Interviewer: The target is a PepSY domain-containing protein from Roseobacteraceae: MSKLLLSTAAVLMLAAPAFAEDMKCNVPDQTTWMSQEDLTTMYVEQGYEVKNIKIDEGCYEIYGIDANGERVEIYVDPVTGIPVDAMSEESSDS

The starting nanobody, numbered sequentially along its chain, is: QVQLVESGGGLVQAGGSLRLSCAASGSISNAYAMGWYRQAPGKQRELVAAINSRGYADYADSVKGRFTLSRDNAKNTVYLQMNSLKPEDTAVYYCNVQLNVQYWGQGTQVTVSS

Structure prediction before any mutation:
Amino acid sequence: MSKLLLSTAAVLMLAAPAFAEDMKCNVPDQTTWMSQEDLTTMYVEQGYEVKNIKIDEGCYEIYGIDANGERVEIYVDPVTGIPVDAMSEESSDS
Amino acid sequence: QVQLVESGGGLVQAGGSLRLSCAASGSISNAYAMGWYRQAPGKQRELVAAINSRGYADYADSVKGRFTLSRDNAKNTVYLQMNSLKPEDTAVYYCNVQLNVQYWGQGTQVTVSS
């Protein structure tokens, strides 16, 4: 039984990861996102000064000043406002 | 101000289900985000699922389709329904609520045996 299934379509799936996919967030349905107003309030209440919010790499990106006075650029999950770094970050004592 | 009490953890066979509950001692109606993190021995803590104030949830890829997060504001409680559990889901699960500050539970152990 020789079944030569030549499927170049399968190669397409393997090629996509090879482009070093840079999308930090993959939630295309923007109706599920929190509003920029709520995101701003969320971070201001944590002690940030929010200068600007952009959409980049599928995430909200917050430009601002943290509670220590340091300039920051934070990619956050647009649904929850959680920083994408914190989603796999170790405990506070690392 | 707010205390979080997790319950529902335990030992379960692979393919089984568990439902975690996180009851808050105070109002969570102002929370921007609520959800669950987990940490297995020797691994980084990772987000499992979180739900925003509008009721929309996002999930880690490893649990999508198996876990469902919900909130009940009248009971100040967040639920994580975990179905089709795998040994890889074994971890301590922590409830988290983002209000004016972040609040964390003490953690509940989930152990999935093969």

All structures and effects on binding here come from a model, with nothing measured.

The first step is Y32L, in CDR1. The tyrosine lies against target T41, M42 and E45, and hydrogen-bonds to E45. What happens?

Designer: It underperforms the start in silico. The binder shifts, with leucine meeting target M42, Y43, Q46 and P83. Leucine cannot make the E45 hydrogen bond, which may explain the loss.

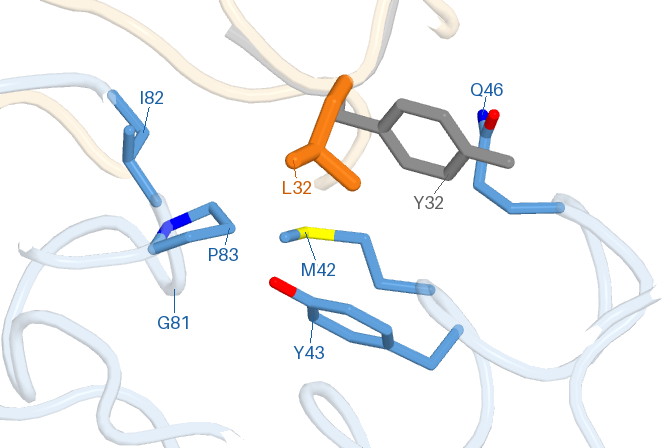
Y32L near target M42, Y43, Q46 and P83, with the old side chain gray, the new one orange and the target blue. Throughout, dashed lines are the polar contacts of just the one model drawn; only those that persist from model to model count as bonds in the text.

Interviewer: Next come A50L and R54A in CDR2. A50 rests on target T80, and R54 hydrogen-bonds to the backbone of target T31 and W33.

Designer: The pair is much less likely to bind, by the model, and no reliable complex emerges. Leucine may crowd T80, but its effect cannot be separated from losing the arginine.

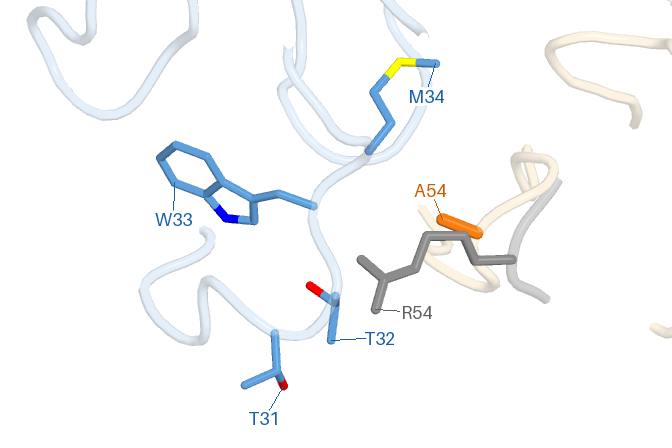
R54A beside target T31, T32, W33 and M34.

Interviewer: What about A33K with N52F? A33 in CDR1 touches target T80, while N52 in CDR2 hydrogen-bonds to the target backbone at T32 and V79.

Designer: Predicted binding is far weaker, with no convincing placement. Both edits add bulk against the target, and phenylalanine cannot replace those hydrogen bonds, so either could be responsible.

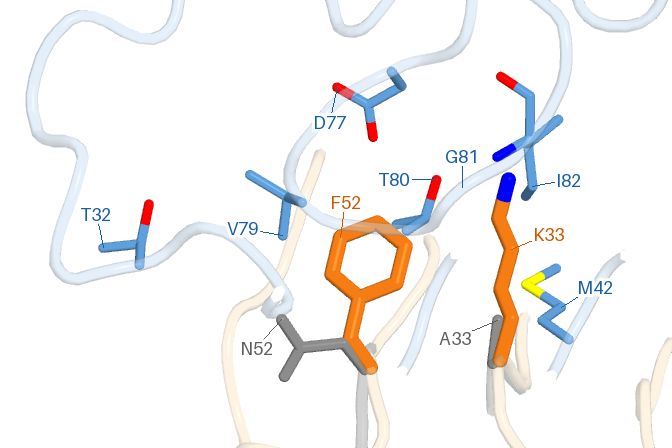
A33K and N52F near target T32, V79, T80 and I82.

Interviewer: In CDR3, N100 only grazes target E45. How does N100R fare?

Designer: It is predicted to bind more tightly and becomes the best design so far. Arginine settles against E45, probably helped by its longer reach and positive charge.

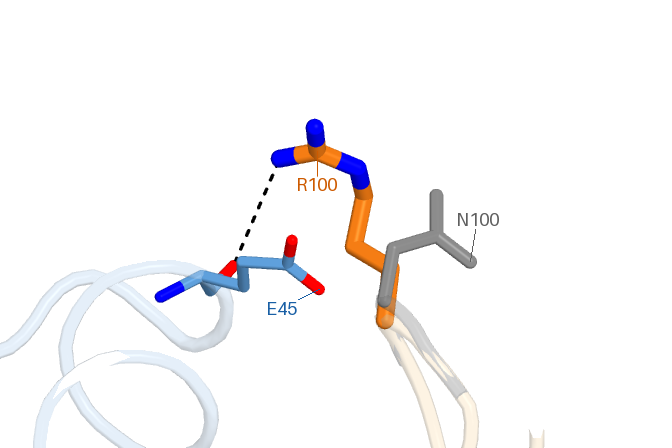
N100R beside target E45.

Interviewer: Keeping R100, the next step adds A57I and Q102H. A57 in CDR2 brushes target V79, and Q102 in CDR3 has no lasting contact.

Designer: This underperforms the best design so far by a wide margin in silico. The model cannot place it confidently, which such sparse contacts do not explain.

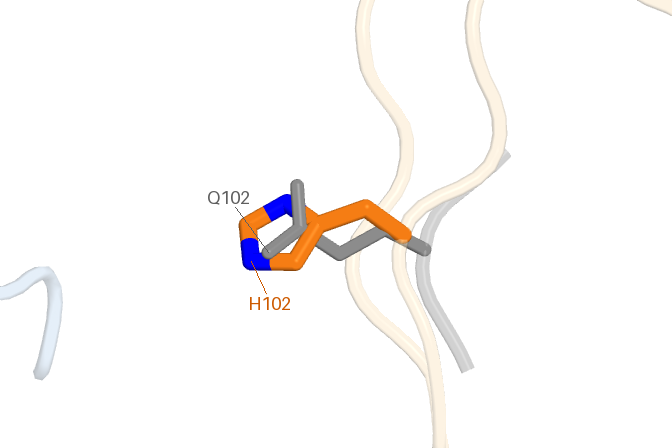
Q102H, with no target residue close enough to draw.

Interviewer: And A57I alone, at that same light contact with V79?

Designer: Again binding is predicted to be much weaker, without a dependable complex. Isoleucine is enough to cause the loss in this background, perhaps by disturbing how CDR2 sits.

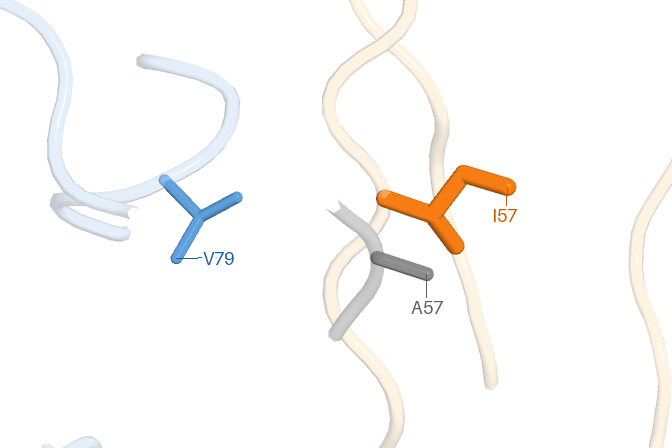
A57I near target V79.

Interviewer: Then D58S with Q98S. D58 in CDR2 touches target V79 and D77, a fellow negative charge. Q98 in CDR3 leans on target M42.

Designer: The model finds this far less likely to bind. The binder moves, leaving S58 skimming target V27 and V79, while S98 hydrogen-bonds to the target's T80 backbone. Lost packing on M42 might outweigh any relief of repulsion, though neither edit is isolated.

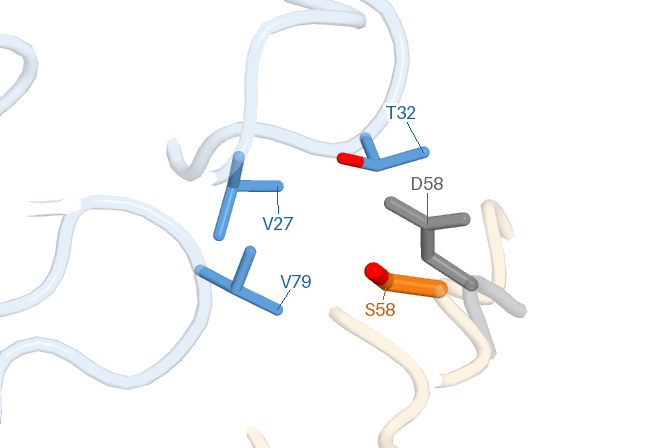
D58S near target V27, T32 and V79.

Interviewer: What if R100Y replaces the arginine resting on target E45?

Designer: It underperforms in silico. The complex shifts, and tyrosine makes only glancing contact with target E45 and Q46. A neutral ring probably suits the glutamate less well.

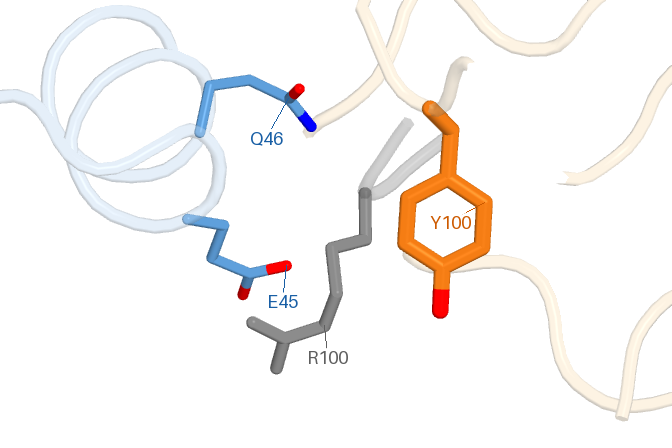
R100Y near target E45 and Q46.

Interviewer: Now R100F changes that same arginine, alongside I51Y in CDR2, where isoleucine just reaches target T80.

Designer: Predicted binding drops sharply, and no trustworthy arrangement appears. The charge facing E45 is gone, and a bulky ring at 51 could also disturb CDR2.

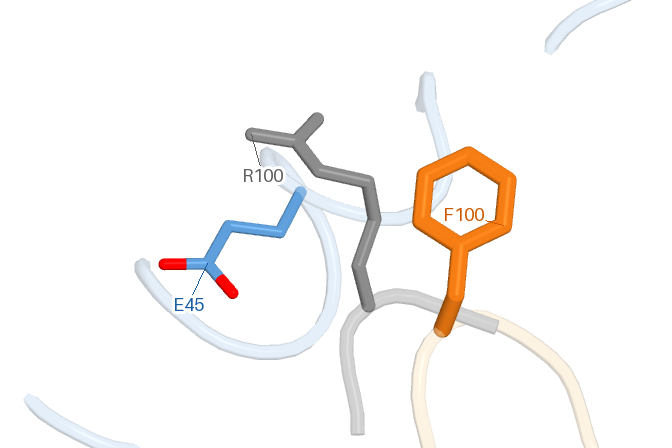
R100F beside target E45.

Interviewer: Next, A57I and D58S together, changing the alanine near target V79 and the aspartate against target D77 and V79.

Designer: The pair strongly outperforms the best design so far in silico and takes its place. S58 hydrogen-bonds to D77 and keeps V79, while I57 holds no steady contact. The binder repositions, and its framework Y37 gains target I82, P83 and A86. Since A57I alone loses, serine makes the difference in this background, probably by turning repulsion into a hydrogen bond. Whether it needs I57 is unknown.

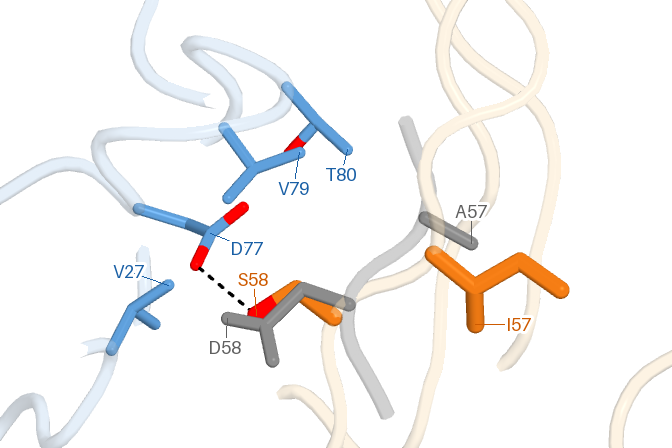
A57I and D58S near target V27, D77, V79 and T80.

Interviewer: With I57, S58 and R100 carried forward, what does I51L do? The isoleucine still only grazes target T80.

Designer: It is predicted to bind far more weakly. Leucine makes no lasting contact, and the binder shifts, losing framework hydrogen bonds from Y37 and R45 to the target's P83 and A86 backbone. I51 may matter by supporting CDR2's shape.

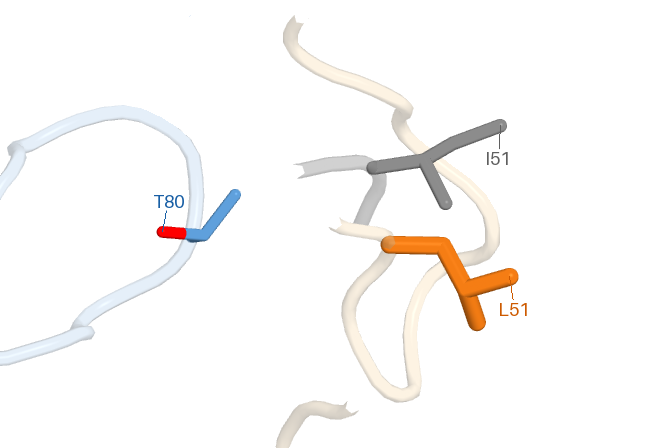
I51L near target T80.

Interviewer: Suppose I51L comes with Y32F. The tyrosine currently touches target M42 and hydrogen-bonds to E45.

Designer: That too is much less likely to bind, by the model. Phenylalanine meets target M42, Y43 and Q46 in a shifted complex, without the E45 bond. I51L already loses heavily alone, so the hydroxyl's contribution remains unclear.

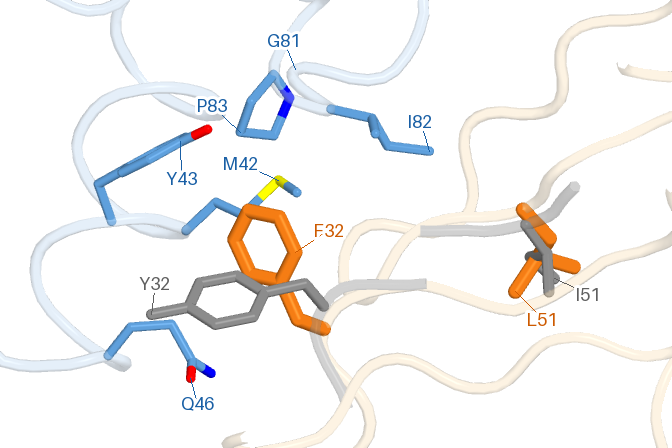
Y32F and I51L, with target M42, Y43, Q46 and P83.

Interviewer: How about Y32R, at that M42 and E45 contact, plus Y56W? Y56 in CDR2 lies against the target's T32.

Designer: In silico it underperforms badly, with no credible placement. Arginine might complement E45 yet fit M42 poorly, or tryptophan might be too large.

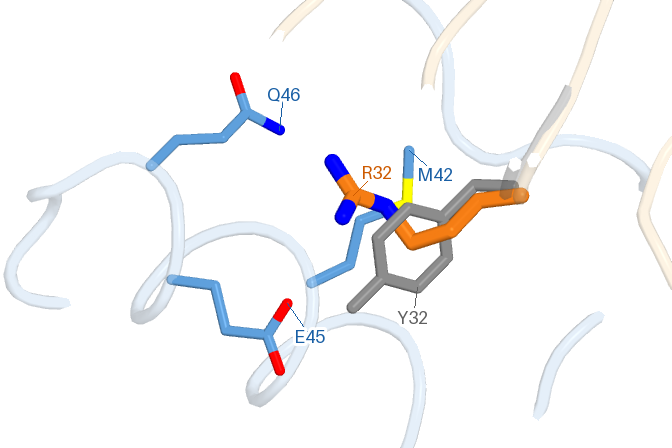
Y32R near target M42, E45 and Q46.

Interviewer: The next step pairs Y56T with R100T. Y56 rests on target T32, and R100 now only brushes target E45 and Q46.

Designer: Binding is predicted to weaken. The binder shifts, and its T56 meets target T80 instead, while T100 keeps the faint contacts. Losing either the ring or the charge could account for it.

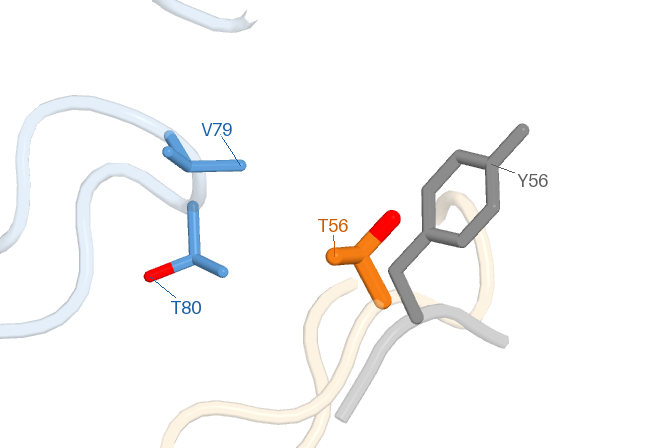
Y56T near target V79 and T80.

Interviewer: And Y32H with Y56R, replacing the tyrosine on target M42 and E45 and the one on target T32?

Designer: By the model, binding becomes far less likely, and the complex is not confidently placed. Histidine may be too short to reach E45, but the edit at 56 clouds the cause.

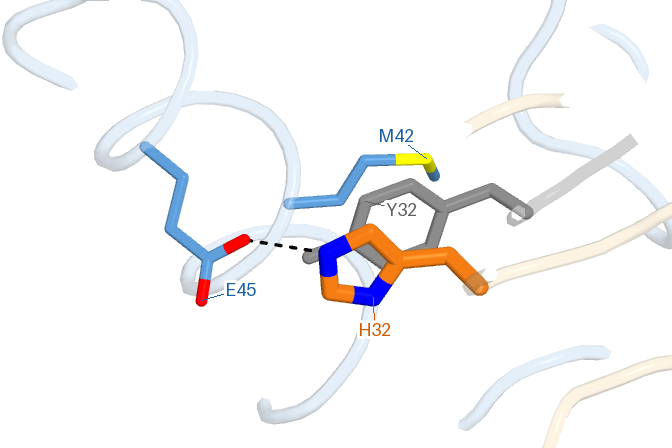
Y32H near target M42 and E45.

Interviewer: What does Y32T do by itself at the M42 and E45 contact?

Designer: It greatly underperforms in silico, again without a reliable complex. Threonine has a hydroxyl, but probably lacks the length to cover M42 while reaching E45.

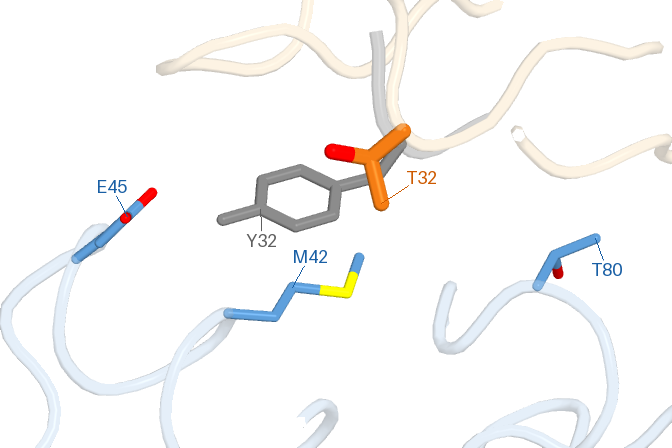
Y32T near target M42, E45 and T80.

Interviewer: Now M34A with R54E. The binder's M34 in CDR1 makes no steady contact, and R54 hydrogen-bonds to the target's W33 backbone.

Designer: This is predicted to bind more tightly, and both edits are kept. Neither new residue holds onto the target, so the contacts do not explain the gain, and neither edit can take the credit alone.

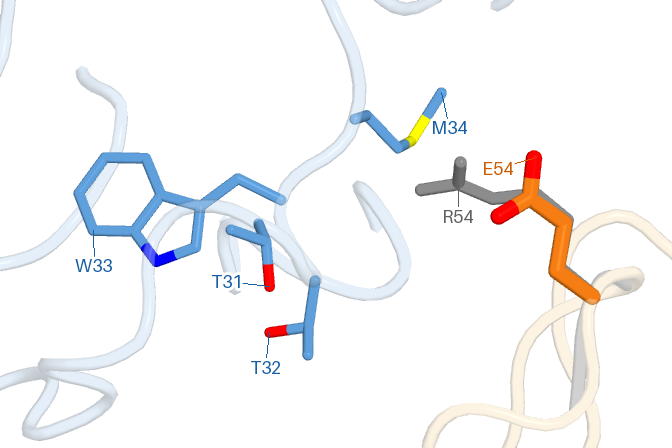
R54E near target T31, T32, W33 and M34.

Interviewer: Which design comes out best overall?

Designer: That one, carrying M34A, R54E, A57I, D58S and N100R. It far outperforms the start in silico, with a confidently predicted interface. Its sequence is: QVQLVESGGGLVQAGGSLRLSCAASGSISNAYAAGWYRQAPGKQRELVAAINSEGYISYADSVKGRFTLSRDNAKNTVYLQMNSLKPEDTAVYYCNVQLRVQYWGQGTQVTVSS

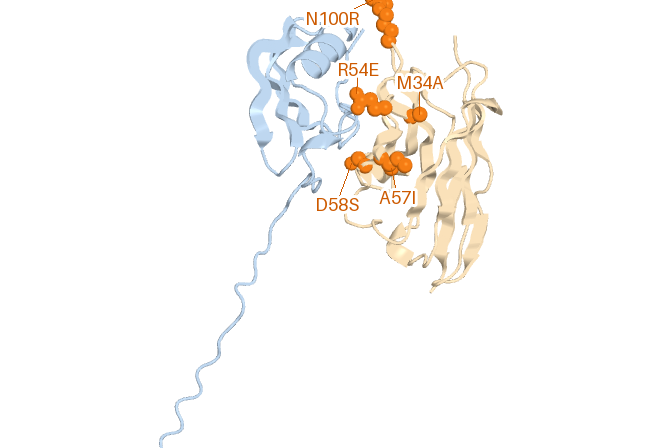
The final complex, with the target pale blue, the binder pale orange and the changed side chains as orange spheres.

Interviewer: What does this target want from a binder?

Designer: At the target's helix, the predictions favor tyrosine at binder position 32, whose ring covers M42 while its hydroxyl bonds to E45. Binder Q98 also packs against M42, and arginine is the preferred residue tried at 100, near E45.

Along the target's loop from D77 to T80, they favor a small, neutral hydrogen-bonding serine at 58, accompanied here by I57. The binder's small A33 and A50 rest on T80, and its N52 bonds to the V79 backbone. Nearby, binder Y56 covers target T32.

The framework carries much of the remaining modelled interface. Its Y37, R45 and L47 pack along target I82 to A86 and hydrogen-bond to that backbone, while its D61 and K64 bond to target N26.

The predictions argue against replacing binder Y32 or I51, or keeping a negative charge opposite target D77. Extra bulk at binder positions 33, 50 and 52 also looks unfavorable, though that evidence comes only from paired edits.